# Side-chain changes in a nanobody against GspG

The target was GspG, the major pseudopilin of the type II secretion system in Pseudomonadota.

Target sequence: MIIALLAGFVGPRIFSNVDSAKEKTALRQMHSLADALGQYRLDTGSYPTESQGLNALTEQPSDSTSWHGPYLTQQVPLDPWGNPYQWHNPTREKNSVNEVDITSGGKDGNSIVYGF

Starting nanobody, numbered sequentially rather than by an antibody scheme: QVQLVESGGGSVQAGGSLRLSCAASGVTGSIDIMGWFRQAPGKQREFVAAISFNEPVRYYADSVKGRFTITRDNAKNTMYLQMDSLKPEDTAVYYCNAVVKTPSGDYEEYWGQGTQVTVSS

Folding the sequences together gives this model.
Amino acid sequence: MIIALLAGFVGPRIFSNVDSAKEKTALRQMHSLADALGQYRLDTGSYPTESQGLNALTEQPSDSTSWHGPYLTQQVPLDPWGNPYQWHNPTREKNSVNEVDITSGGKDGNSIVYGF
Amino acid sequence: QVQLVESGGGSVQAGGSLRLSCAASGVTGSIDIMGWFRQAPGKQREFVAAISFNEPVRYYADSVKGRFTITRDNAKNTMYLQMDSLKPEDTAVYYCNAVVKTPSGDYEEYWGQGTQVTVSS
Repeated sequence: MIIALLAGFVGPRIFSNVDSAKEKTALRQMHSLADALGQYRLDTGSYPTESQGLNALTEQPSDSTSWHGPYLTQQVPLDPWGNPYQWHNPTREKNSVNEVDITSGGKDGNSIVYGF
Repeated sequence: QVQLVESGGGSVQAGGSLRLSCAASGVTGSIDIMGWFRQAPGKQREFVAAISFNEPVRYYADSVKGRFTITRDNAKNTMYLQMDSLKPEDTAVYYCNAVVKTPSGDYEEYWGQGTQVTVSS
């Protein structure tokens, strides 16, 4: 679903000289992580804390008896630029309607923020 | 025909805040993404921030991350840029940009006329 939307993404001007394949991969990874976080929340009642991080998707937190993971089939991926995704709970976006976010530093510091 | 109208520009002292708005009218298809670019005198236009209208994703240039926040209101075909902790280096004309998917399935790019932001020390 996200991949189909990326195939329709236009305009190198927003991401001048951006490798659109890496951007598409990052958005697909972020969507997959958000889905896994949704399953985690359905089981446990909340998203992982910021300190628990995205590893809570693959490793049971010590104080959780309602965890029924793993919620990913593989370990948490690095972004396409080789850096860890950042997990923010609460979101680091000021005045945002979103509760949490997953952030990649992107290419050359053009950060990508997936909030939900 | 699609028109983009910016508002909210002005003058502030360093450390101040401004909120820009860009409303798209005449859209017969759907907005795919909207964004802000800026151009200071004698410089090339540079990317500032963008927001997808179809995905929960936002994009920020390194020079503004942590200080600027982009949001949208799909019902109004409008995006907003909250600009906090402004610096003299943020002085520029800010241009709204939109990519619209037409009913025929083509993608068309539109630009606003620009709004001046001036940050004095």

Every structure here was computed, and every binding outcome was inferred from those models rather than measured.

## Design 1: Ile33→Met, Glu55→Tyr and Arg58→Tyr

Together, Ile33→Met in CDR1 and Glu55→Tyr and Arg58→Tyr in CDR2 were predicted to weaken binding. Binder residue 33 switched from target Ile14 to Pro12, and residue 55 from target Ile2 to Leu5 and Phe9. Tyr58 exchanged arginine's links to target Glu93 and Ser96 for a hydrogen bond to Asn98 and packing on Val113. No single change could be blamed, and the starting nanobody remained the baseline.

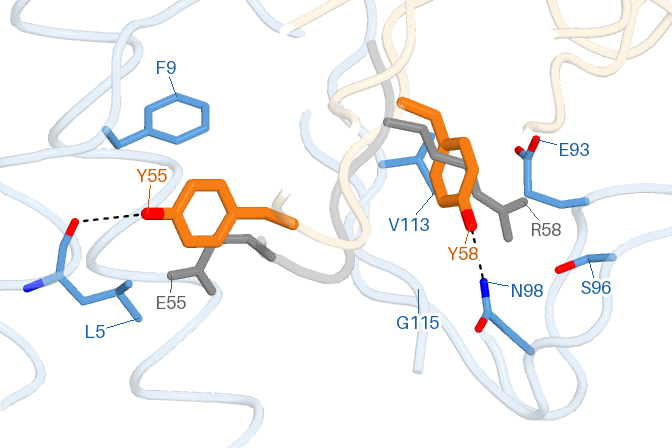
Arg58→Tyr and Glu55→Tyr near target Leu5, Phe9, Glu93 and Val113, with old side chains gray, new ones orange and target residues blue. Here and below, any dashes link polar atoms that lie close in one sampled model; a bond that most other predictions lack is treated as absent in the text.

## Design 2: Pro56→His

The modelled interface deteriorated with Pro56→His in CDR2. Both residues rested against target Tyr114 and made a backbone hydrogen bond with Gly115, so the contacts did not explain the loss. Proline's rigid ring may have helped shape the loop.

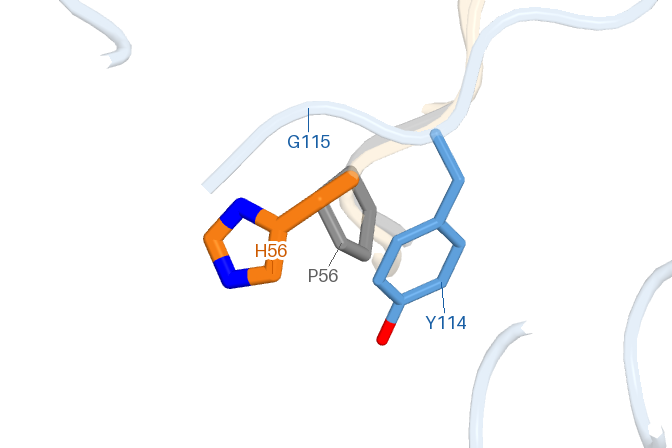
Pro56→His beside target Tyr114 and Gly115.

## Design 3: Arg58→Gln

Arg58→Gln left predicted affinity essentially unchanged and was not kept. Glutamine retained the backbone hydrogen bond with target Val113 but lost the salt bridge to Glu93 and the hydrogen bond to Ser96. The pose shifted, and binder Glu109 lost its salt bridge to target Arg13. Apparently neither charge pair was essential.

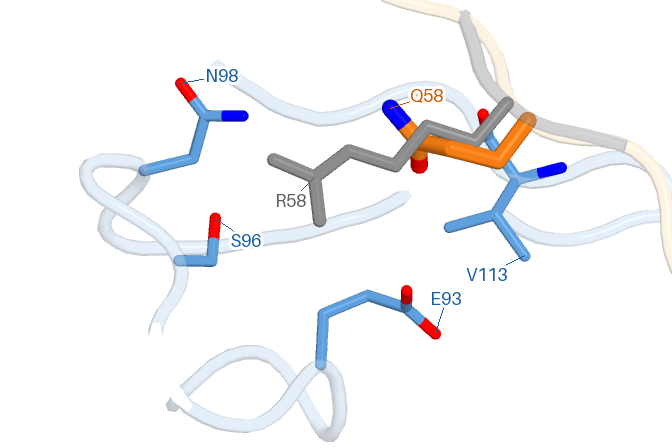
Arg58→Gln with target Glu93, Ser96, Asn98 and Val113.

## Design 4: Pro56→Leu

Pro56→Leu was expected to reduce affinity sharply. Proline had sat against target Tyr114, but the variant could not be placed reliably, leaving its contacts unknown. As with histidine, losing proline's backbone constraint was a plausible cause.

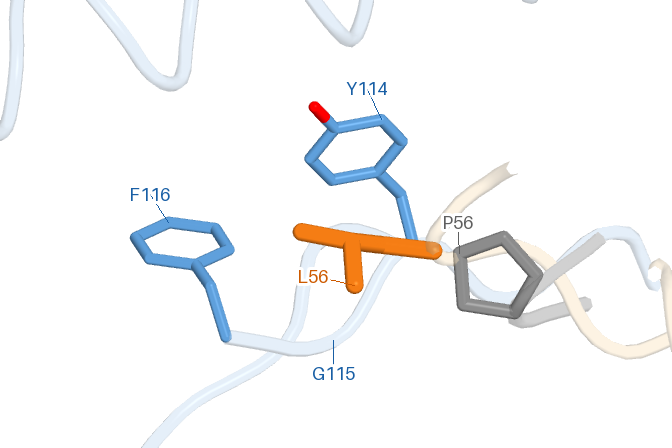
Pro56→Leu near target Tyr114, Gly115 and Phe116.

## Design 5: Tyr59→Asn

With Tyr59→Asn in CDR2, the nanobody was predicted to bind far more weakly. Tyrosine had packed against target Phe15, Glu23 and Ile112 and hydrogen-bonded to Glu23. No trustworthy pose emerged with asparagine, suggesting that a small polar group could not replace the broad ring.

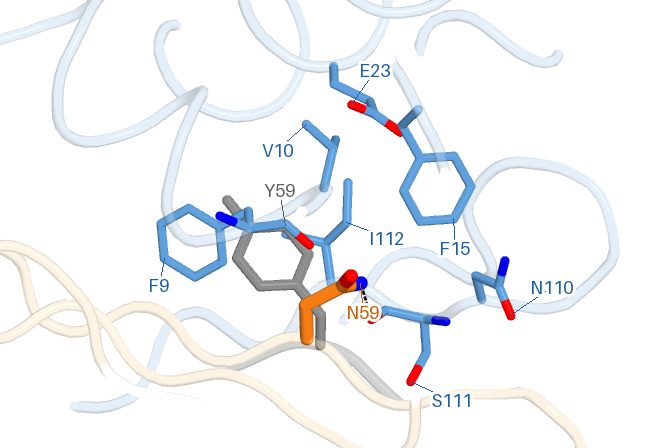
Tyr59→Asn among target Phe15, Glu23 and Ile112.

## Design 6: Tyr59→Gly

Tyr59→Gly caused a large drop in predicted affinity. Glycine removed the side chain that had spanned target Phe15, Glu23 and Ile112, and the binding pose was again uncertain. Added flexibility may have contributed, but the missing tyrosine was what both substitutions shared.

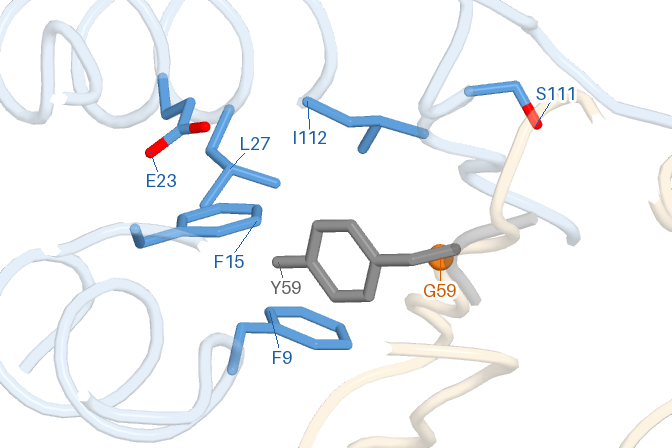
Tyr59→Gly with target Phe15, Glu23, Leu27 and Ile112.

## Design 7: Val57→Ile

Val57→Ile in CDR2 was expected to reduce affinity. Valine had touched target Leu27, whereas isoleucine met Ile112 in a shifted pose. The salt bridge from binder Glu109 to target Arg13 also disappeared. Even one extra carbon seemed hard to accommodate here.

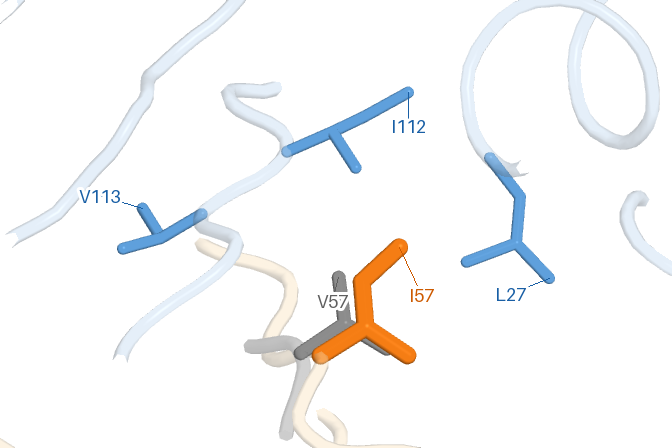
Val57→Ile near target Leu27, Ile112 and Val113.

## Design 8: Arg58→Met

Arg58→Met was expected to enhance affinity and was carried into a new baseline. Methionine gave up arginine's polar links to target Glu93 and Ser96, packed against Glu93 and Val113, and preserved the backbone bond to Val113. Binder Pro56 and Lys65 also gained packing against target Gly115 and Ser111, respectively. Since glutamine had removed the charge without benefit, the flexible, nonpolar side chain probably made the difference.

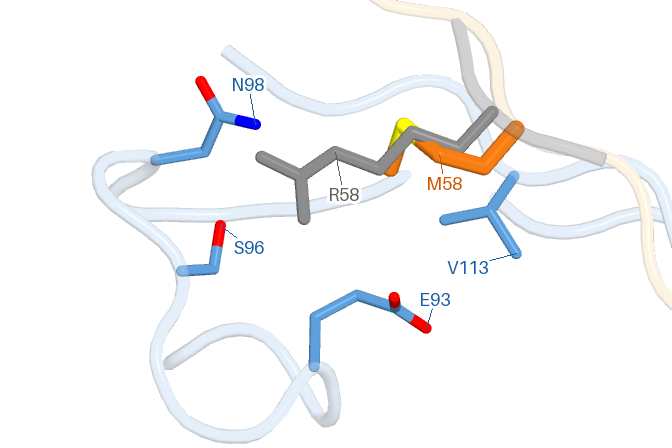
Arg58→Met with target Glu93, Ser96, Asn98 and Val113.

## Design 9: Ser52→Gly, Asn97→Thr and Tyr107→Asp

With Ser52→Gly in CDR2 and Asn97→Thr and Tyr107→Asp in CDR3, the modelled interface improved, and all three joined the baseline. Binder residue 52 had no consistent target contact before or after. Thr97 kept asparagine's contact with target Ile14 and added Phe15, while residue 107 moved from target Phe15 to Pro12.

Binder Ile33, Phe37 and Ala50 also gathered around target Phe15, although some packing elsewhere was lost. Better burial of that ring may have helped, but the individual changes were not separated.

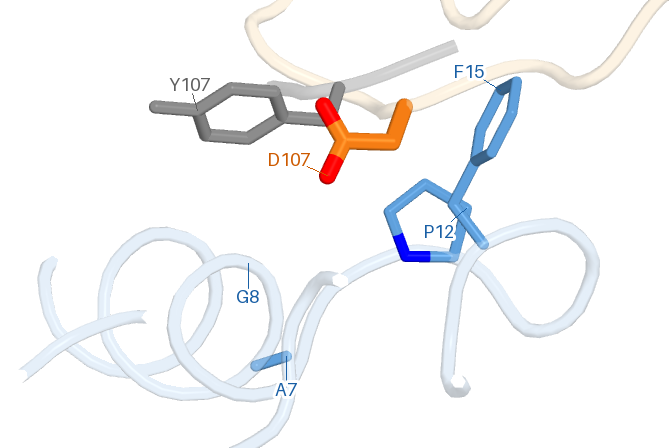
Tyr107→Asp near target Pro12 and Phe15.

## Design 10: Val57→Tyr

Much weaker binding was predicted for Val57→Tyr. Tyrosine kept the contact with target Leu27 and added Tyr114, but binder Thr97 lost target Phe15. Taken with isoleucine, this suggested that extra bulk at position 57 disturbed the wider fit, even when it added local packing.

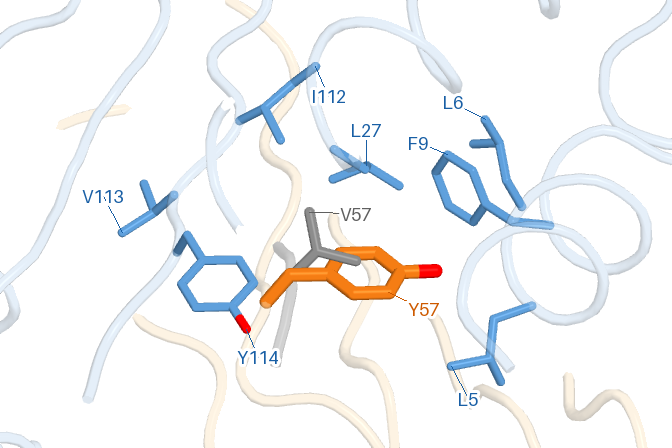
Val57→Tyr among target Leu27, Ile112 and Tyr114.

## Design 11: Val99→Gln

Predicted binding stayed about level after Val99→Gln in CDR3, so the baseline kept valine. Valine had touched target Pro12, Ile14 and Phe15, while glutamine reached only Phe15. Binder Glu109 also lost a hydrogen bond to the backbone of target Arg13. These contacts appeared dispensable.

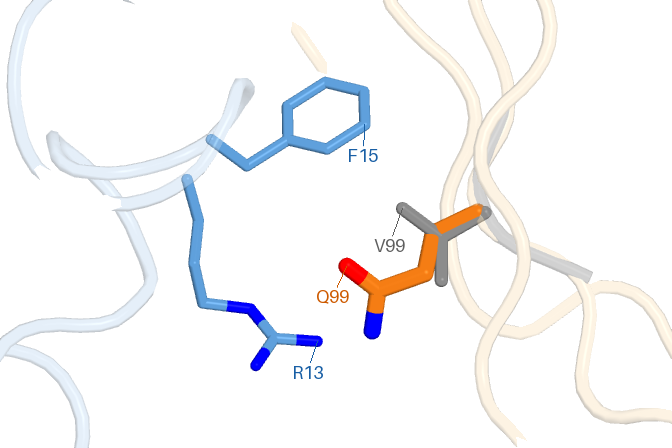
Val99→Gln near target Arg13 and Phe15, with the old binder superimposed on the new pose.

## Design 12: Val99→Arg

The Val99→Arg variant was predicted to bind more tightly and became the baseline. Like glutamine, arginine kept only target Phe15 among valine's partners, but it also formed a salt bridge with target Asp19. That charge pair was the likeliest source of the gain. It apparently outweighed binder Phe37 and Ala50 losing target Phe15, and binder Glu109 losing its hydrogen bond to target Arg13.

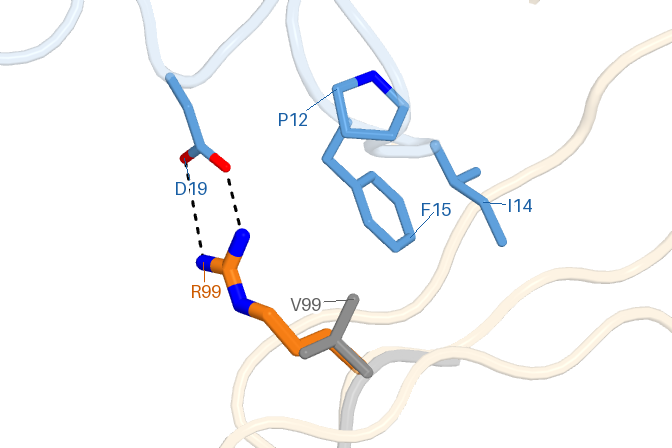
Val99→Arg with target Pro12, Ile14, Phe15 and Asp19.

## Design 13: Glu109→Trp

Glu109→Trp in CDR3 was expected to reduce affinity. Glutamate had lain against target Arg13 and Ile14 and hydrogen-bonded to the Ile14 backbone. Tryptophan instead touched target Pro12 and Phe15, while binder Tyr60, Thr97 and Arg99 each lost some packing. The large ring seemed a poor exchange for a well-placed hydrogen bond acceptor.

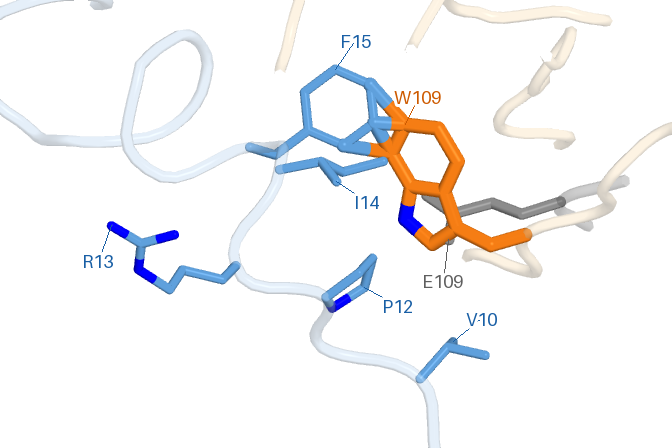
Glu109→Trp beside target Pro12, Arg13, Ile14 and Phe15.

## Design 14: Gly35→Tyr

After Gly35→Tyr in CDR1, the modelled interface deteriorated. Glycine had only grazed target Phe15, and tyrosine packed against both Phe15 and Val18. However, binder Ile33 lost target Phe15, and binder Thr97 lost target Ile14 and Phe15. Glycine had probably left room for its neighbours to pack.

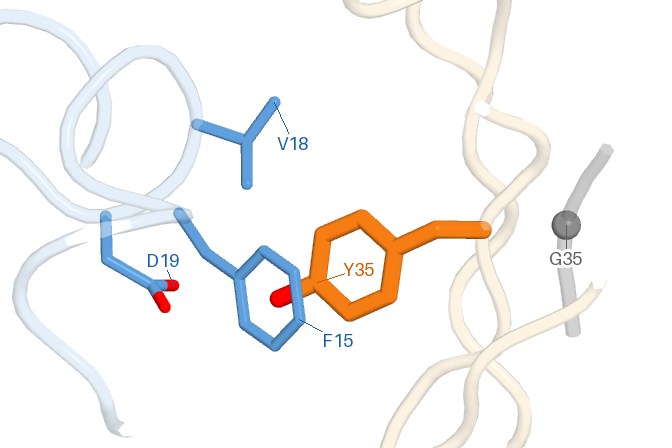
Gly35→Tyr near target Phe15, Val18 and Asp19.

## Design 15: Glu109→Asn

With Glu109→Asn, the nanobody was predicted to bind more weakly. The shorter, neutral side chain still touched target Ile14 but lost the bond to its backbone and the contact with Arg13. New packing by binder Ile33 and Ala50 apparently did not compensate. Both replacements at this position pointed to a role for glutamate's reach and carboxylate.

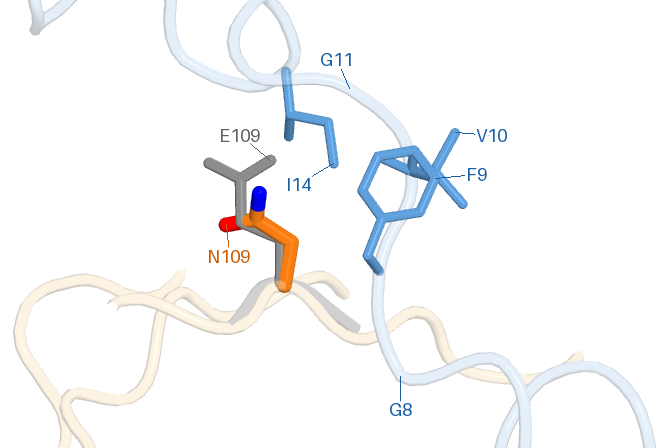
Glu109→Asn near target Val10, Gly11 and Ile14, with the old binder superimposed on the new pose.

## Design 16: Pro56→Leu, Val57→Tyr and Met58→Phe

Combining Pro56→Leu, Val57→Tyr and Met58→Phe was expected to reduce affinity greatly. This CDR2 stretch had contacted target Leu27, Glu93 and Val113 through Gly115, but the variant had no dependable pose. The first two changes had each been very unfavorable alone, so phenylalanine's own effect could not be judged.

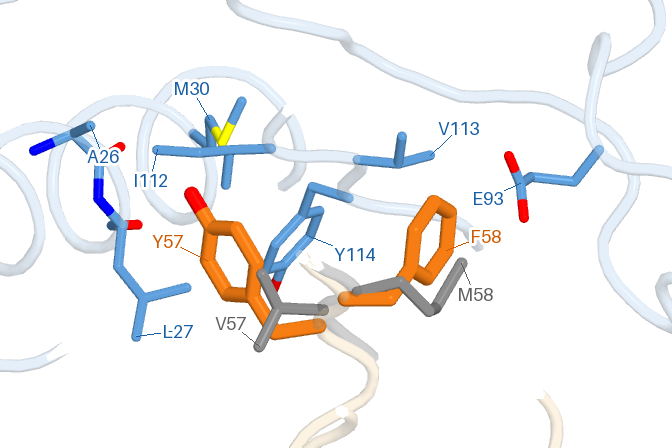
Val57→Tyr and Met58→Phe near target Leu27, Glu93 and Val113, with the variant superimposed on the earlier design's pose.

## The resulting nanobody

Design 12 was the best overall, carrying Ser52→Gly, Arg58→Met, Asn97→Thr, Val99→Arg and Tyr107→Asp. It was predicted to bind far more tightly than the starting nanobody, with a confidently modelled interface.

Final sequence: QVQLVESGGGSVQAGGSLRLSCAASGVTGSIDIMGWFRQAPGKQREFVAAIGFNEPVMYYADSVKGRFTITRDNAKNTMYLQMDSLKPEDTAVYYCTARVKTPSGDDEEYWGQGTQVTVSS

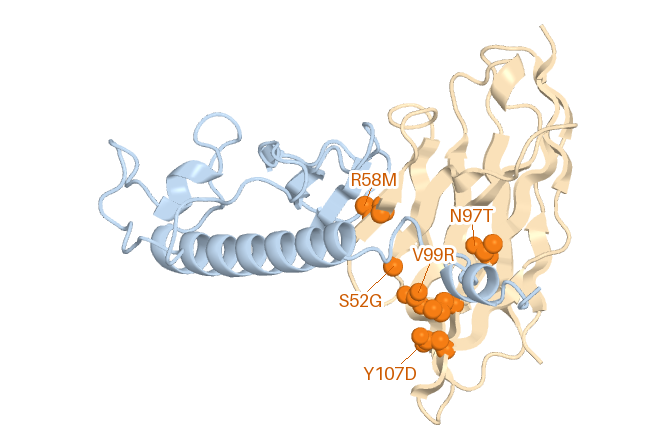
The whole final complex, with the target pale blue, the binder pale orange and side chains that differ from the start as orange spheres.

## What GspG wants from a binder

The predictions favored a binder whose residues 56, 58 and 60 paired backbone to backbone with target Gly115, Val113 and Ser111. Along that stretch, they preferred rigid proline at 56, compact valine at 57, flexible, nonpolar methionine at 58 and aromatic tyrosine at 59.

They also favored packing around target Ile14 and Phe15, supplied by binder Ile33, Phe37, Thr97 and Trp111. Beside this patch, long charged side chains fared best: binder Arg99 reached target Asp19, and binder Glu109 bonded to the backbone of target Ile14.

On the binder, the models argued against replacing Pro56, Tyr59 or Glu109 and against enlarging Gly35 or Val57, where new local contacts came with losses elsewhere.